Designing a minibinder against a NUDIX domain protein

The target is a NUDIX domain-containing protein from the Rhizobium/Agrobacterium group. Its site spans several strands, together with nearby loops and helical residues. All structures and binding outcomes here are computed predictions, not measurements.

Target sequence: MRGKVANQVGAICFRANPDRILEVLLITTRETHRWTIPKGWPIQGLQPHEVAEREAWEEAGVRGNAKKKPYGYYTYLKRIKNNRSIQCVVQAHLLQVKKVRFTFPECRERVLIWLPPTEASSRVPERQLKSLISGLDAKFSSGDTGK

Starting binder, 94 residues: MSVIDRQEAILKRLLREIEREHGVRLWPTVNEEKNLFTIIQEQPGEGRPPAVINGFVIDEEGDLEFLQVEISERLKESFRRAARRLAEEVRRLR

The predicted pose of the binder on its target:
Amino acid sequence: MRGKVANQVGAICFRANPDRILEVLLITTRETHRWTIPKGWPIQGLQPHEVAEREAWEEAGVRGNAKKKPYGYYTYLKRIKNNRSIQCVVQAHLLQVKKVRFTFPECRERVLIWLPPTEASSRVPERQLKSLISGLDAKFSSGDTGK
Amino acid sequence: MSVIDRQEAILKRLLREIEREHGVRLWPTVNEEKNLFTIIQEQPGEGRPPAVINGFVIDEEGDLEFLQVEISERLKESFRRAARRLAEEVRRLR
Repeated sequence: MRGKVANQVGAICFRANPDRILEVLLITTRETHRWTIPKGWPIQGLQPHEVAEREAWEEAGVRGNAKKKPYGYYTYLKRIKNNRSIQCVVQAHLLQVKKVRFTFPECRERVLIWLPPTEASSRVPERQLKSLISGLDAKFSSGDTGK
Repeated sequence: MSVIDRQEAILKRLLREIEREHGVRLWPTVNEEKNLFTIIQEQPGEGRPPAVINGFVIDEEGDLEFLQVEISERLKESFRRAARRLAEEVRRLR
């Protein structure tokens, strides 16, 4: 593996359903239909959390407020020409969902699913993304007496 | 507990030492298919992308193969020390 690295920004979109169960959004990739989060390249003139908000809208029809502070990071290998790969680093931001729309820029290209964190974690392949997603249960737990 | 789980745990412990020594935030990541470890330095305050500090593969012998990465001169020797300790501890797991 060569040392070339690309940077992306992603949105971990979360909501509480009417039963107060936490859910996380996953979407499929366009070509391989693998489960992932909304993500994309940095955009000149936008802060990373604003990129996360834009990607959530463009790829999933989600409107919401992304936290400015990064939630965490994960990597994946992206295949490119000539059997080479580049390492992509994804800076993930939590995004609290306000609205979900069924018509959005990529609605014909993406399958969406909302799942509790444990189930969402099992669907994605990246080790650190699994950890970030499953960590949402602890982050929003009401049973922590030490806070 | 898998071999890679144990390798990651060792790495996290060593990175915490570097975090304390230099006042930085470091995130280990792992690609399990390639056994590739990547250390990400978080850049606070500017909303800029993180810096990749180091990338390495652990082979079947427990040896590290470093990939070309950008690394700050301030952290370089600390990372070399941590990498040597990681390789030594990984070999003991066999």

Substitutions are always in the binder. Each variant is made from and compared with the reference, the best design so far.

1. Problem: Tyrosine goes in place of loop residue Glu46, which grazes target Gln47, and serine in place of Glu65, a fourth-strand residue without steady target contact. What is the predicted effect on binding? Solution: Favourable: binding improves, and this variant becomes the reference. Tyr46 lies against target Lys68, Lys69 and Pro70, while Ser65 makes no lasting contact. The added packing may help, but either substitution could be responsible.

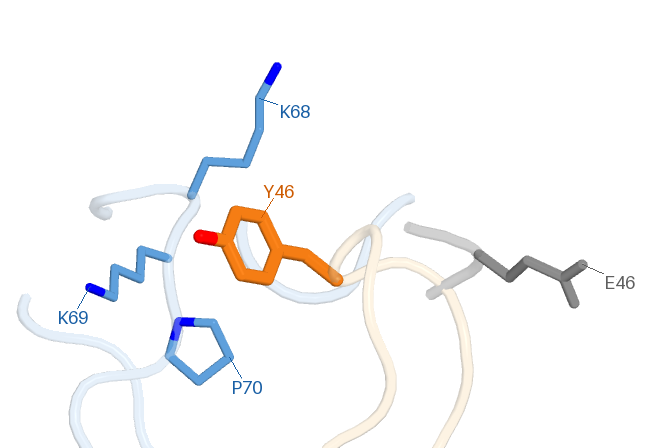
Tyrosine in place of Glu46 near target Lys68, Lys69 and Pro70, with the old side chain gray, the new one orange and target residues blue. Each close-up shows one of several predicted models, with close polar atoms joined by dashes; the text follows the consensus of the predictions, so the two can differ.

2. Problem: Tryptophan goes in place of first-helix Asp5, which forms a salt bridge with target Arg127, and glutamine in place of first-strand Pro28, which brushes target Gln128. Gain, loss or wash? Solution: A large predicted loss; the reference stays. Gln28 keeps the faint contact, and Trp5 only skims Arg127. Losing the charge pair is a plausible cause, though replacing proline may also alter the backbone.

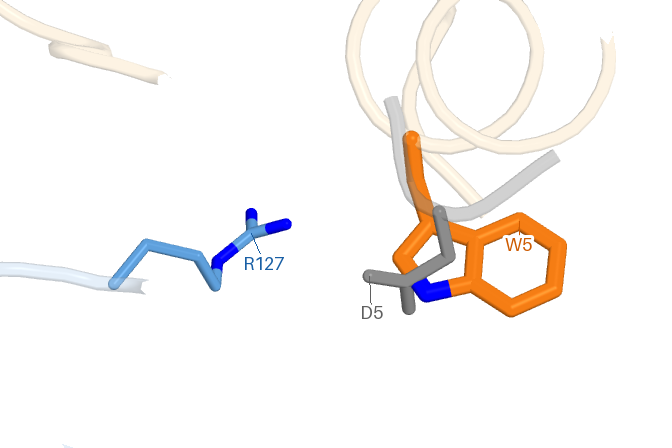
Tryptophan in place of Asp5, beside target Arg127.

3. Problem: Methionine goes in place of first-strand Trp27, which rests on target Gly72 and Tyr73, and leucine in place of third-strand Val52, which meets target Val5. Is the expected binding stronger or weaker? Solution: Weaker, so neither is kept. Met27 retains only Tyr73, and Leu52 still meets Val5. Binder Thr29, Ile40 and Leu67 lose their packing against target Tyr74, Tyr73 and Met1 respectively, suggesting that the new shapes disturb the wider fit.

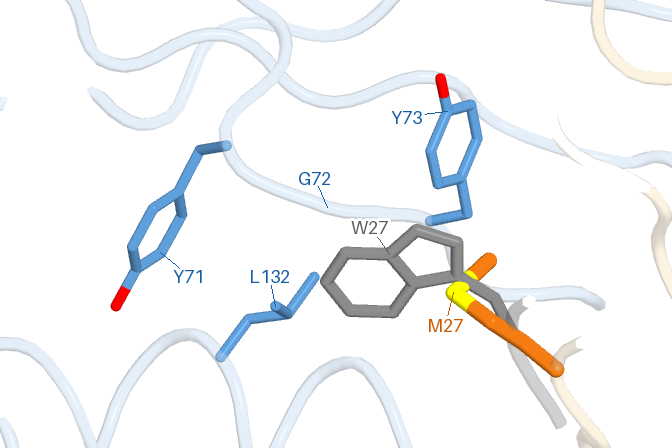
Methionine in place of Trp27, with target Tyr71, Gly72, Tyr73 and Leu132.

4. Problem: Phenylalanine goes in place of Trp27, which contacts target Gly72 and Tyr73, and glutamate in place of Tyr46, which lies along target Lys68 to Pro70. Is binding left intact? Solution: Yes, and it is predicted to improve, making this the reference. Phe27 sits against target Tyr73, and the restored Glu46 against target Gln47. A smaller aromatic ring may suit position 27, though its effect is not isolated. Tyr46 is evidently dispensable.

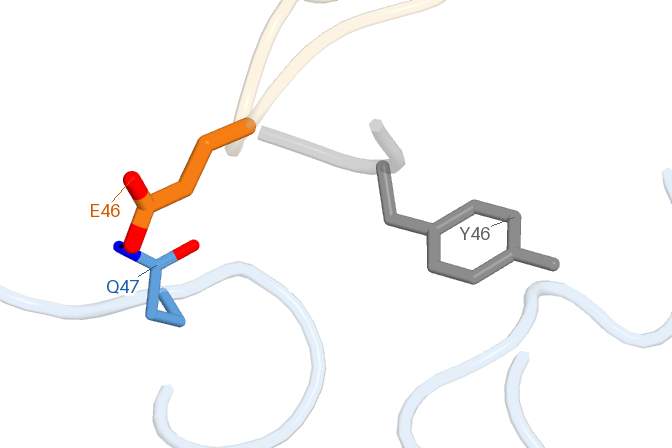
Glutamate in place of Tyr46, beside target Gln47.

5. Problem: Tryptophan goes in place of first-strand Val30, which leans on target Arg127 and makes a backbone hydrogen bond to target Gln128. Tyrosine goes in place of loop residue Leu67, which grazes target Arg2. How is binding affected? Solution: Very unfavourably, by prediction; neither is kept. The binder cannot be placed reliably, so its new contacts are unknown. Bulky tryptophan may prevent the close approach that the backbone bond needs.

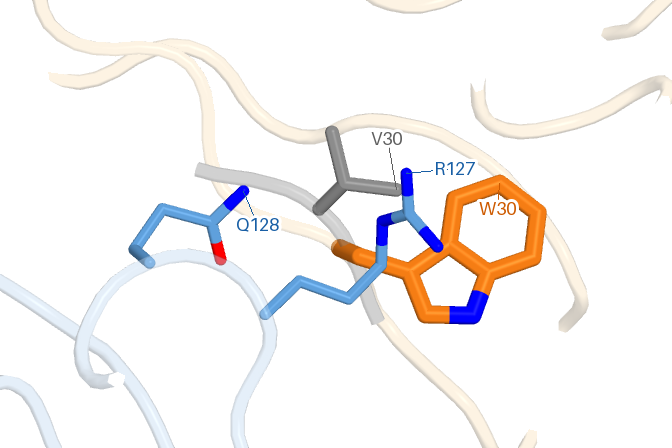
Tryptophan in place of Val30, with target Arg127 and Gln128.

6. Problem: Glutamine goes in place of first-strand Asn31, which lightly touches target Leu77, and proline in place of Ser72, a loop residue without steady target contact. Gain, loss or wash? Solution: A predicted wash, leaving the reference unchanged. Gln31 packs against Leu77 and hydrogen bonds to target Thr75, including its backbone, while Pro72 gains no contact. Extra hydrogen bonds need not pay, perhaps because polar groups must give up water to form them.

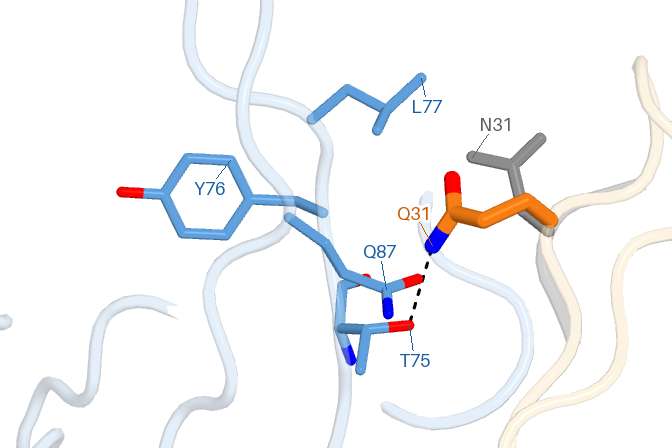
Glutamine in place of Asn31, with target Thr75, Tyr76, Leu77 and Gln87.

7. Problem: Lysine goes in place of second-strand Leu36, which brushes target Gln87, and arginine in place of Glu46, which rests on target Gln47. Would you expect a stronger or weaker binder? Solution: Much weaker in the prediction, so both are dropped. Lys36 still brushes Gln87, binder Gln68 picks up target Gly3, and Arg46 sits near target Lys68. Repulsion between those last two positive charges probably contributes, as may the loss of hydrophobic Leu36.

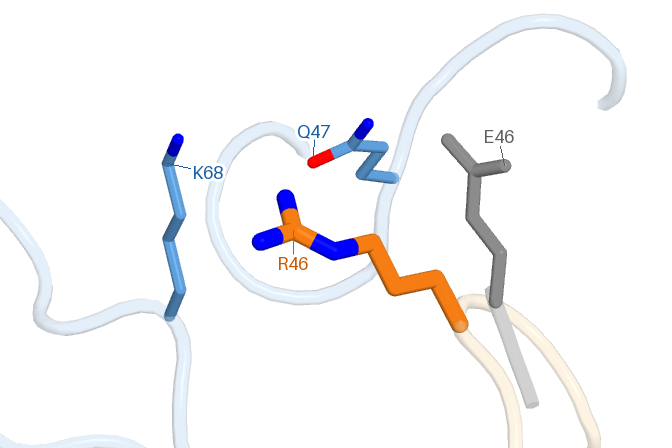
Arginine in place of Glu46, with target Gln47 and Lys68.

8. Problem: The sole substitution is proline in place of Ser72, which has no steady target contact. Does it leave binding intact? Solution: Yes, and predicted binding improves, giving a new reference. Pro72 has no lasting contact either, so contacts do not explain the gain; proline may stiffen the loop. Comparison with variant 6 suggests that Gln31 cancels this benefit.

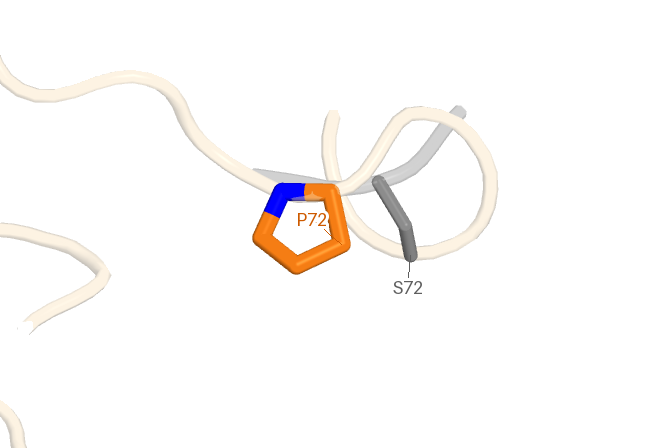
Proline in place of Ser72, with no target residue near enough to draw.

9. Problem: Methionine goes in place of Leu36, which grazes target Gln87, and alanine in place of loop residue Pro50, which lies against target Tyr73. How would you characterise the effect? Solution: Unfavourable: predicted binding suffers greatly, and the reference stands. Met36 skims target Leu77 and Gln87, and Ala50 still meets Tyr73. These similar contacts leave the loss unexplained, though Leu36 or Pro50 may support the binder's own shape.

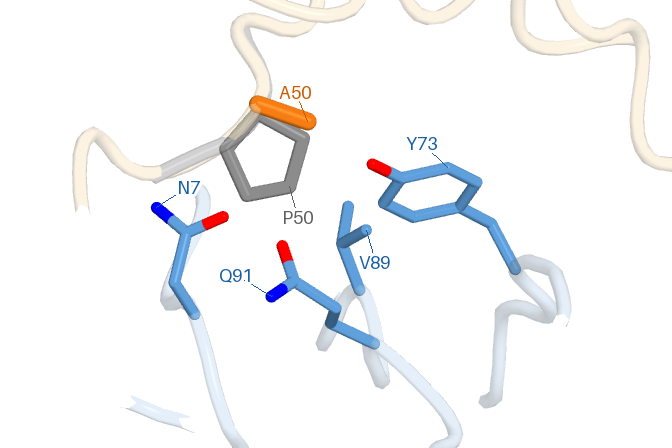
Alanine in place of Pro50, with target Asn7, Tyr73, Val89 and Gln91.

10. Problem: Isoleucine goes in place of first-strand Thr29, which nestles against target Tyr74, Thr75 and Gln128 and hydrogen bonds to Thr75. Isoleucine also goes in place of loop residue Val69, which brushes target Met1. Gain, loss or wash? Solution: A large predicted loss; neither is kept. No dependable binding arrangement emerges. Isoleucine branches like threonine but is larger and lacks the hydroxyl, which may spoil a snug polar contact.

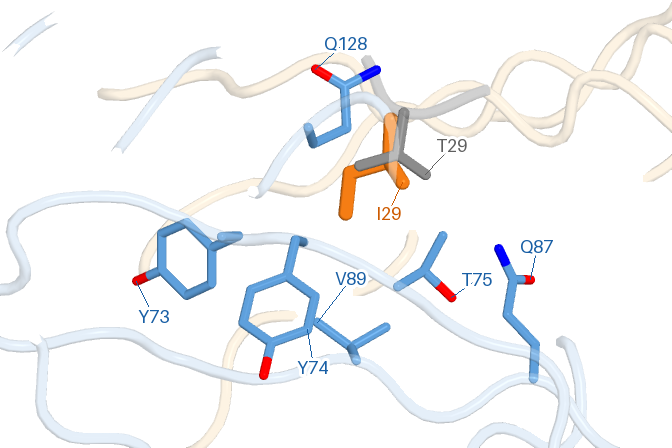
Isoleucine in place of Thr29, with target residues including Tyr74, Thr75 and Gln128.

11. Problem: Asparagine goes in place of Thr29, the hydrogen bond partner of target Thr75, and leucine in place of Pro50, which contacts target Tyr73. Stronger or weaker? Solution: Predicted to be far weaker, so the reference remains. The binder's placement is again uncertain. Polarity alone may not replace threonine's geometry, although Leu50 could equally be responsible.

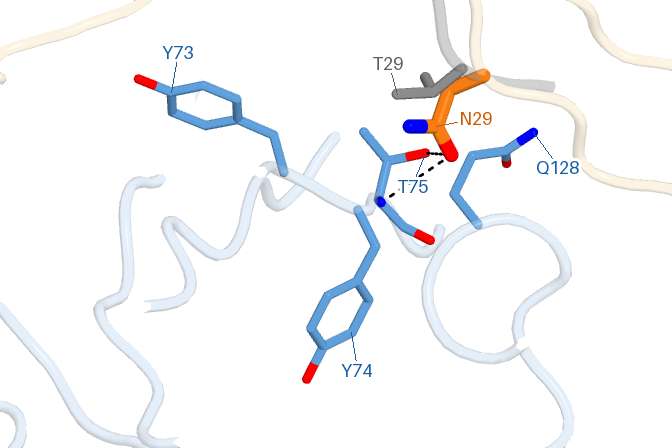
Asparagine in place of Thr29, with target Tyr73, Tyr74, Thr75 and Gln128.

12. Problem: Arginine goes in place of first-helix Glu8, which packs and forms a salt bridge with target Arg127 and hydrogen bonds to target Gln128. Valine goes in place of Leu67, which now rests on target Met1. Does binding stay intact? Solution: No, predicted binding is badly impaired, and both are discarded. Arg8 still lies against Arg127 and hydrogen bonds to target Gln128 and Ser131, but the salt bridge disappears. Val67 loses Met1, and binder Val30 loses its backbone bond to Gln128. Charge reversal probably contributes, with the new bonding too little to compensate.

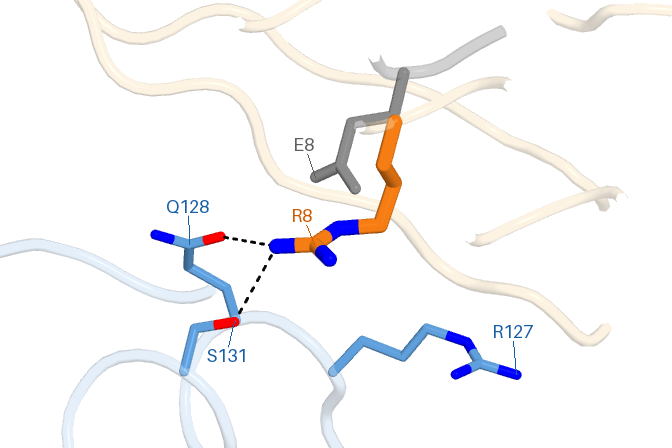
Arginine in place of Glu8, with target Arg127, Gln128 and Ser131.

13. Problem: Tyrosine goes in place of second-strand Ile40, which contacts target Val89, and phenylalanine in place of Leu67, which contacts target Met1. What is the effect on binding? Solution: Unfavourable: computed binding falls sharply, and the reference holds. The complex is too uncertain to show contacts. One or both rings may be too bulky where aliphatic side chains fit.

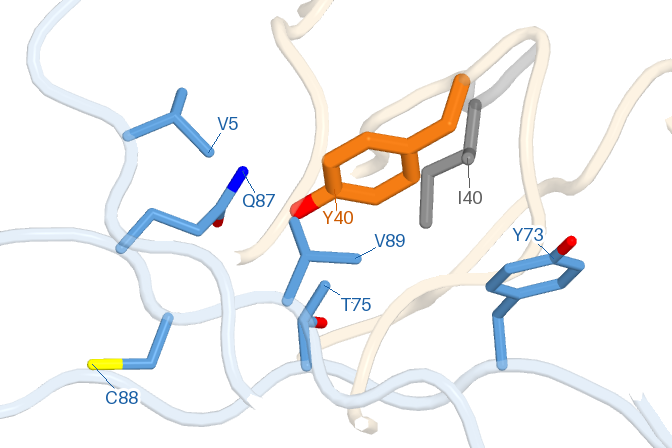
Tyrosine in place of Ile40, overlaid on the reference pose near target residues including Val5, Tyr73 and Val89.

14. Problem: Serine goes in place of Pro28, which grazes target Gln128, and histidine in place of second-strand Thr38, which packs against and hydrogen bonds to target Gln87. Gain, loss or wash? Solution: A large predicted loss, so neither carries forward. No trustworthy bound structure results. Histidine may crowd Gln87, or removing Pro28, as in variant 2, may loosen the backbone.

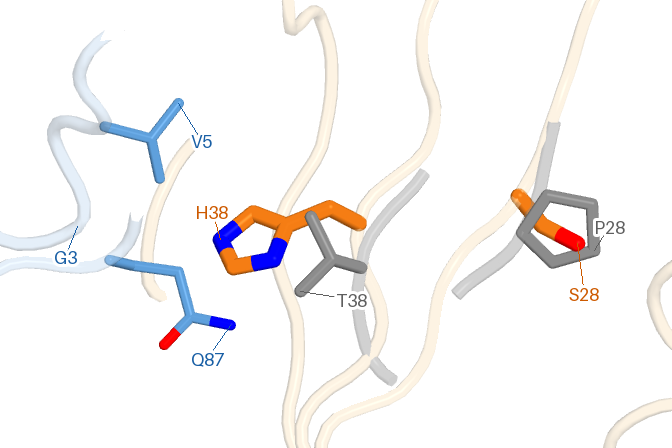
Histidine in place of Thr38 and serine in place of Pro28, with target Gly3, Val5 and Gln87.

15. Problem: Lysine goes in place of first-helix Gln7, which lacks steady target contact, and glutamine in place of Asn31, which now rests on target Leu77. Is the result a stronger or weaker binder? Solution: Much weaker, by prediction; the reference stays. Lys7 makes no lasting contact, while Gln31 keeps Leu77 and hydrogen bonds to target Gln87. The contacts do not account for the drop, though it fits the earlier hint that Gln31 has a cost.

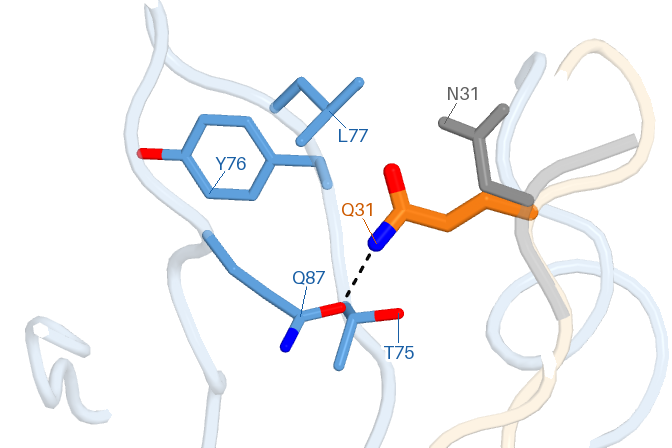
Glutamine in place of Asn31, beside target Thr75, Tyr76, Leu77 and Gln87.

The best design overall is variant 8, with phenylalanine in place of Trp27, serine in place of Glu65 and proline in place of Ser72. It is predicted to bind far better than the start, with a confidently modelled interface.

Final binder: MSVIDRQEAILKRLLREIEREHGVRLFPTVNEEKNLFTIIQEQPGEGRPPAVINGFVIDEEGDLSFLQVEIPERLKESFRRAARRLAEEVRRLR

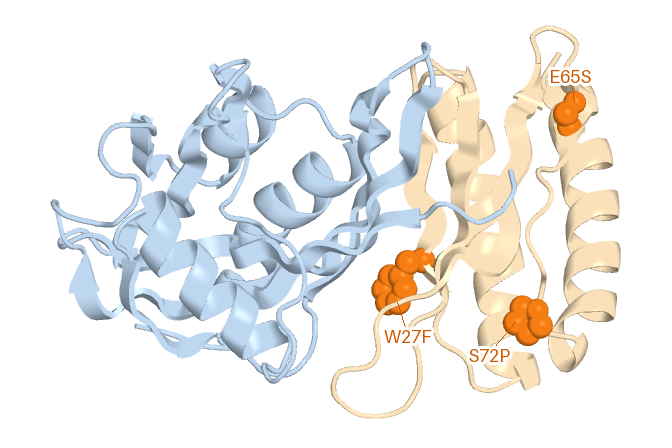
The final complex, with the target pale blue, the binder pale orange and side chains that differ from the start as orange spheres.

The predictions favour acidic binder residues around target Arg127, where Asp5, Glu8 and Glu32 form salt bridges, and a compact Val30 whose backbone bonds to target Gln128. Along the target's strands they favour small hydroxyl side chains, with binder Thr29 bonding to target Thr75 and binder Thr38 to target Gln87. Binder Phe27, Glu42 and Pro50 gather on target Tyr73, and binder Asn31 and Lys34 meet target Leu77. The binder's aliphatic Ile40, Val52 and Leu67 cover target Val89, Val5 and Met1 respectively, and its Glu46 pairs with target Lys68. Binder Pro72, without steady target contact, is the only substitution shown to help by itself.

The predictions disfavour variants with positive charge at binder positions 8, 36 or 46, bulky rings at 5, 30, 38, 40 or 67, or replacements for Pro28, Thr29 or Pro50. Each of these warnings comes from paired substitutions, so the blame for any single position remains an inference.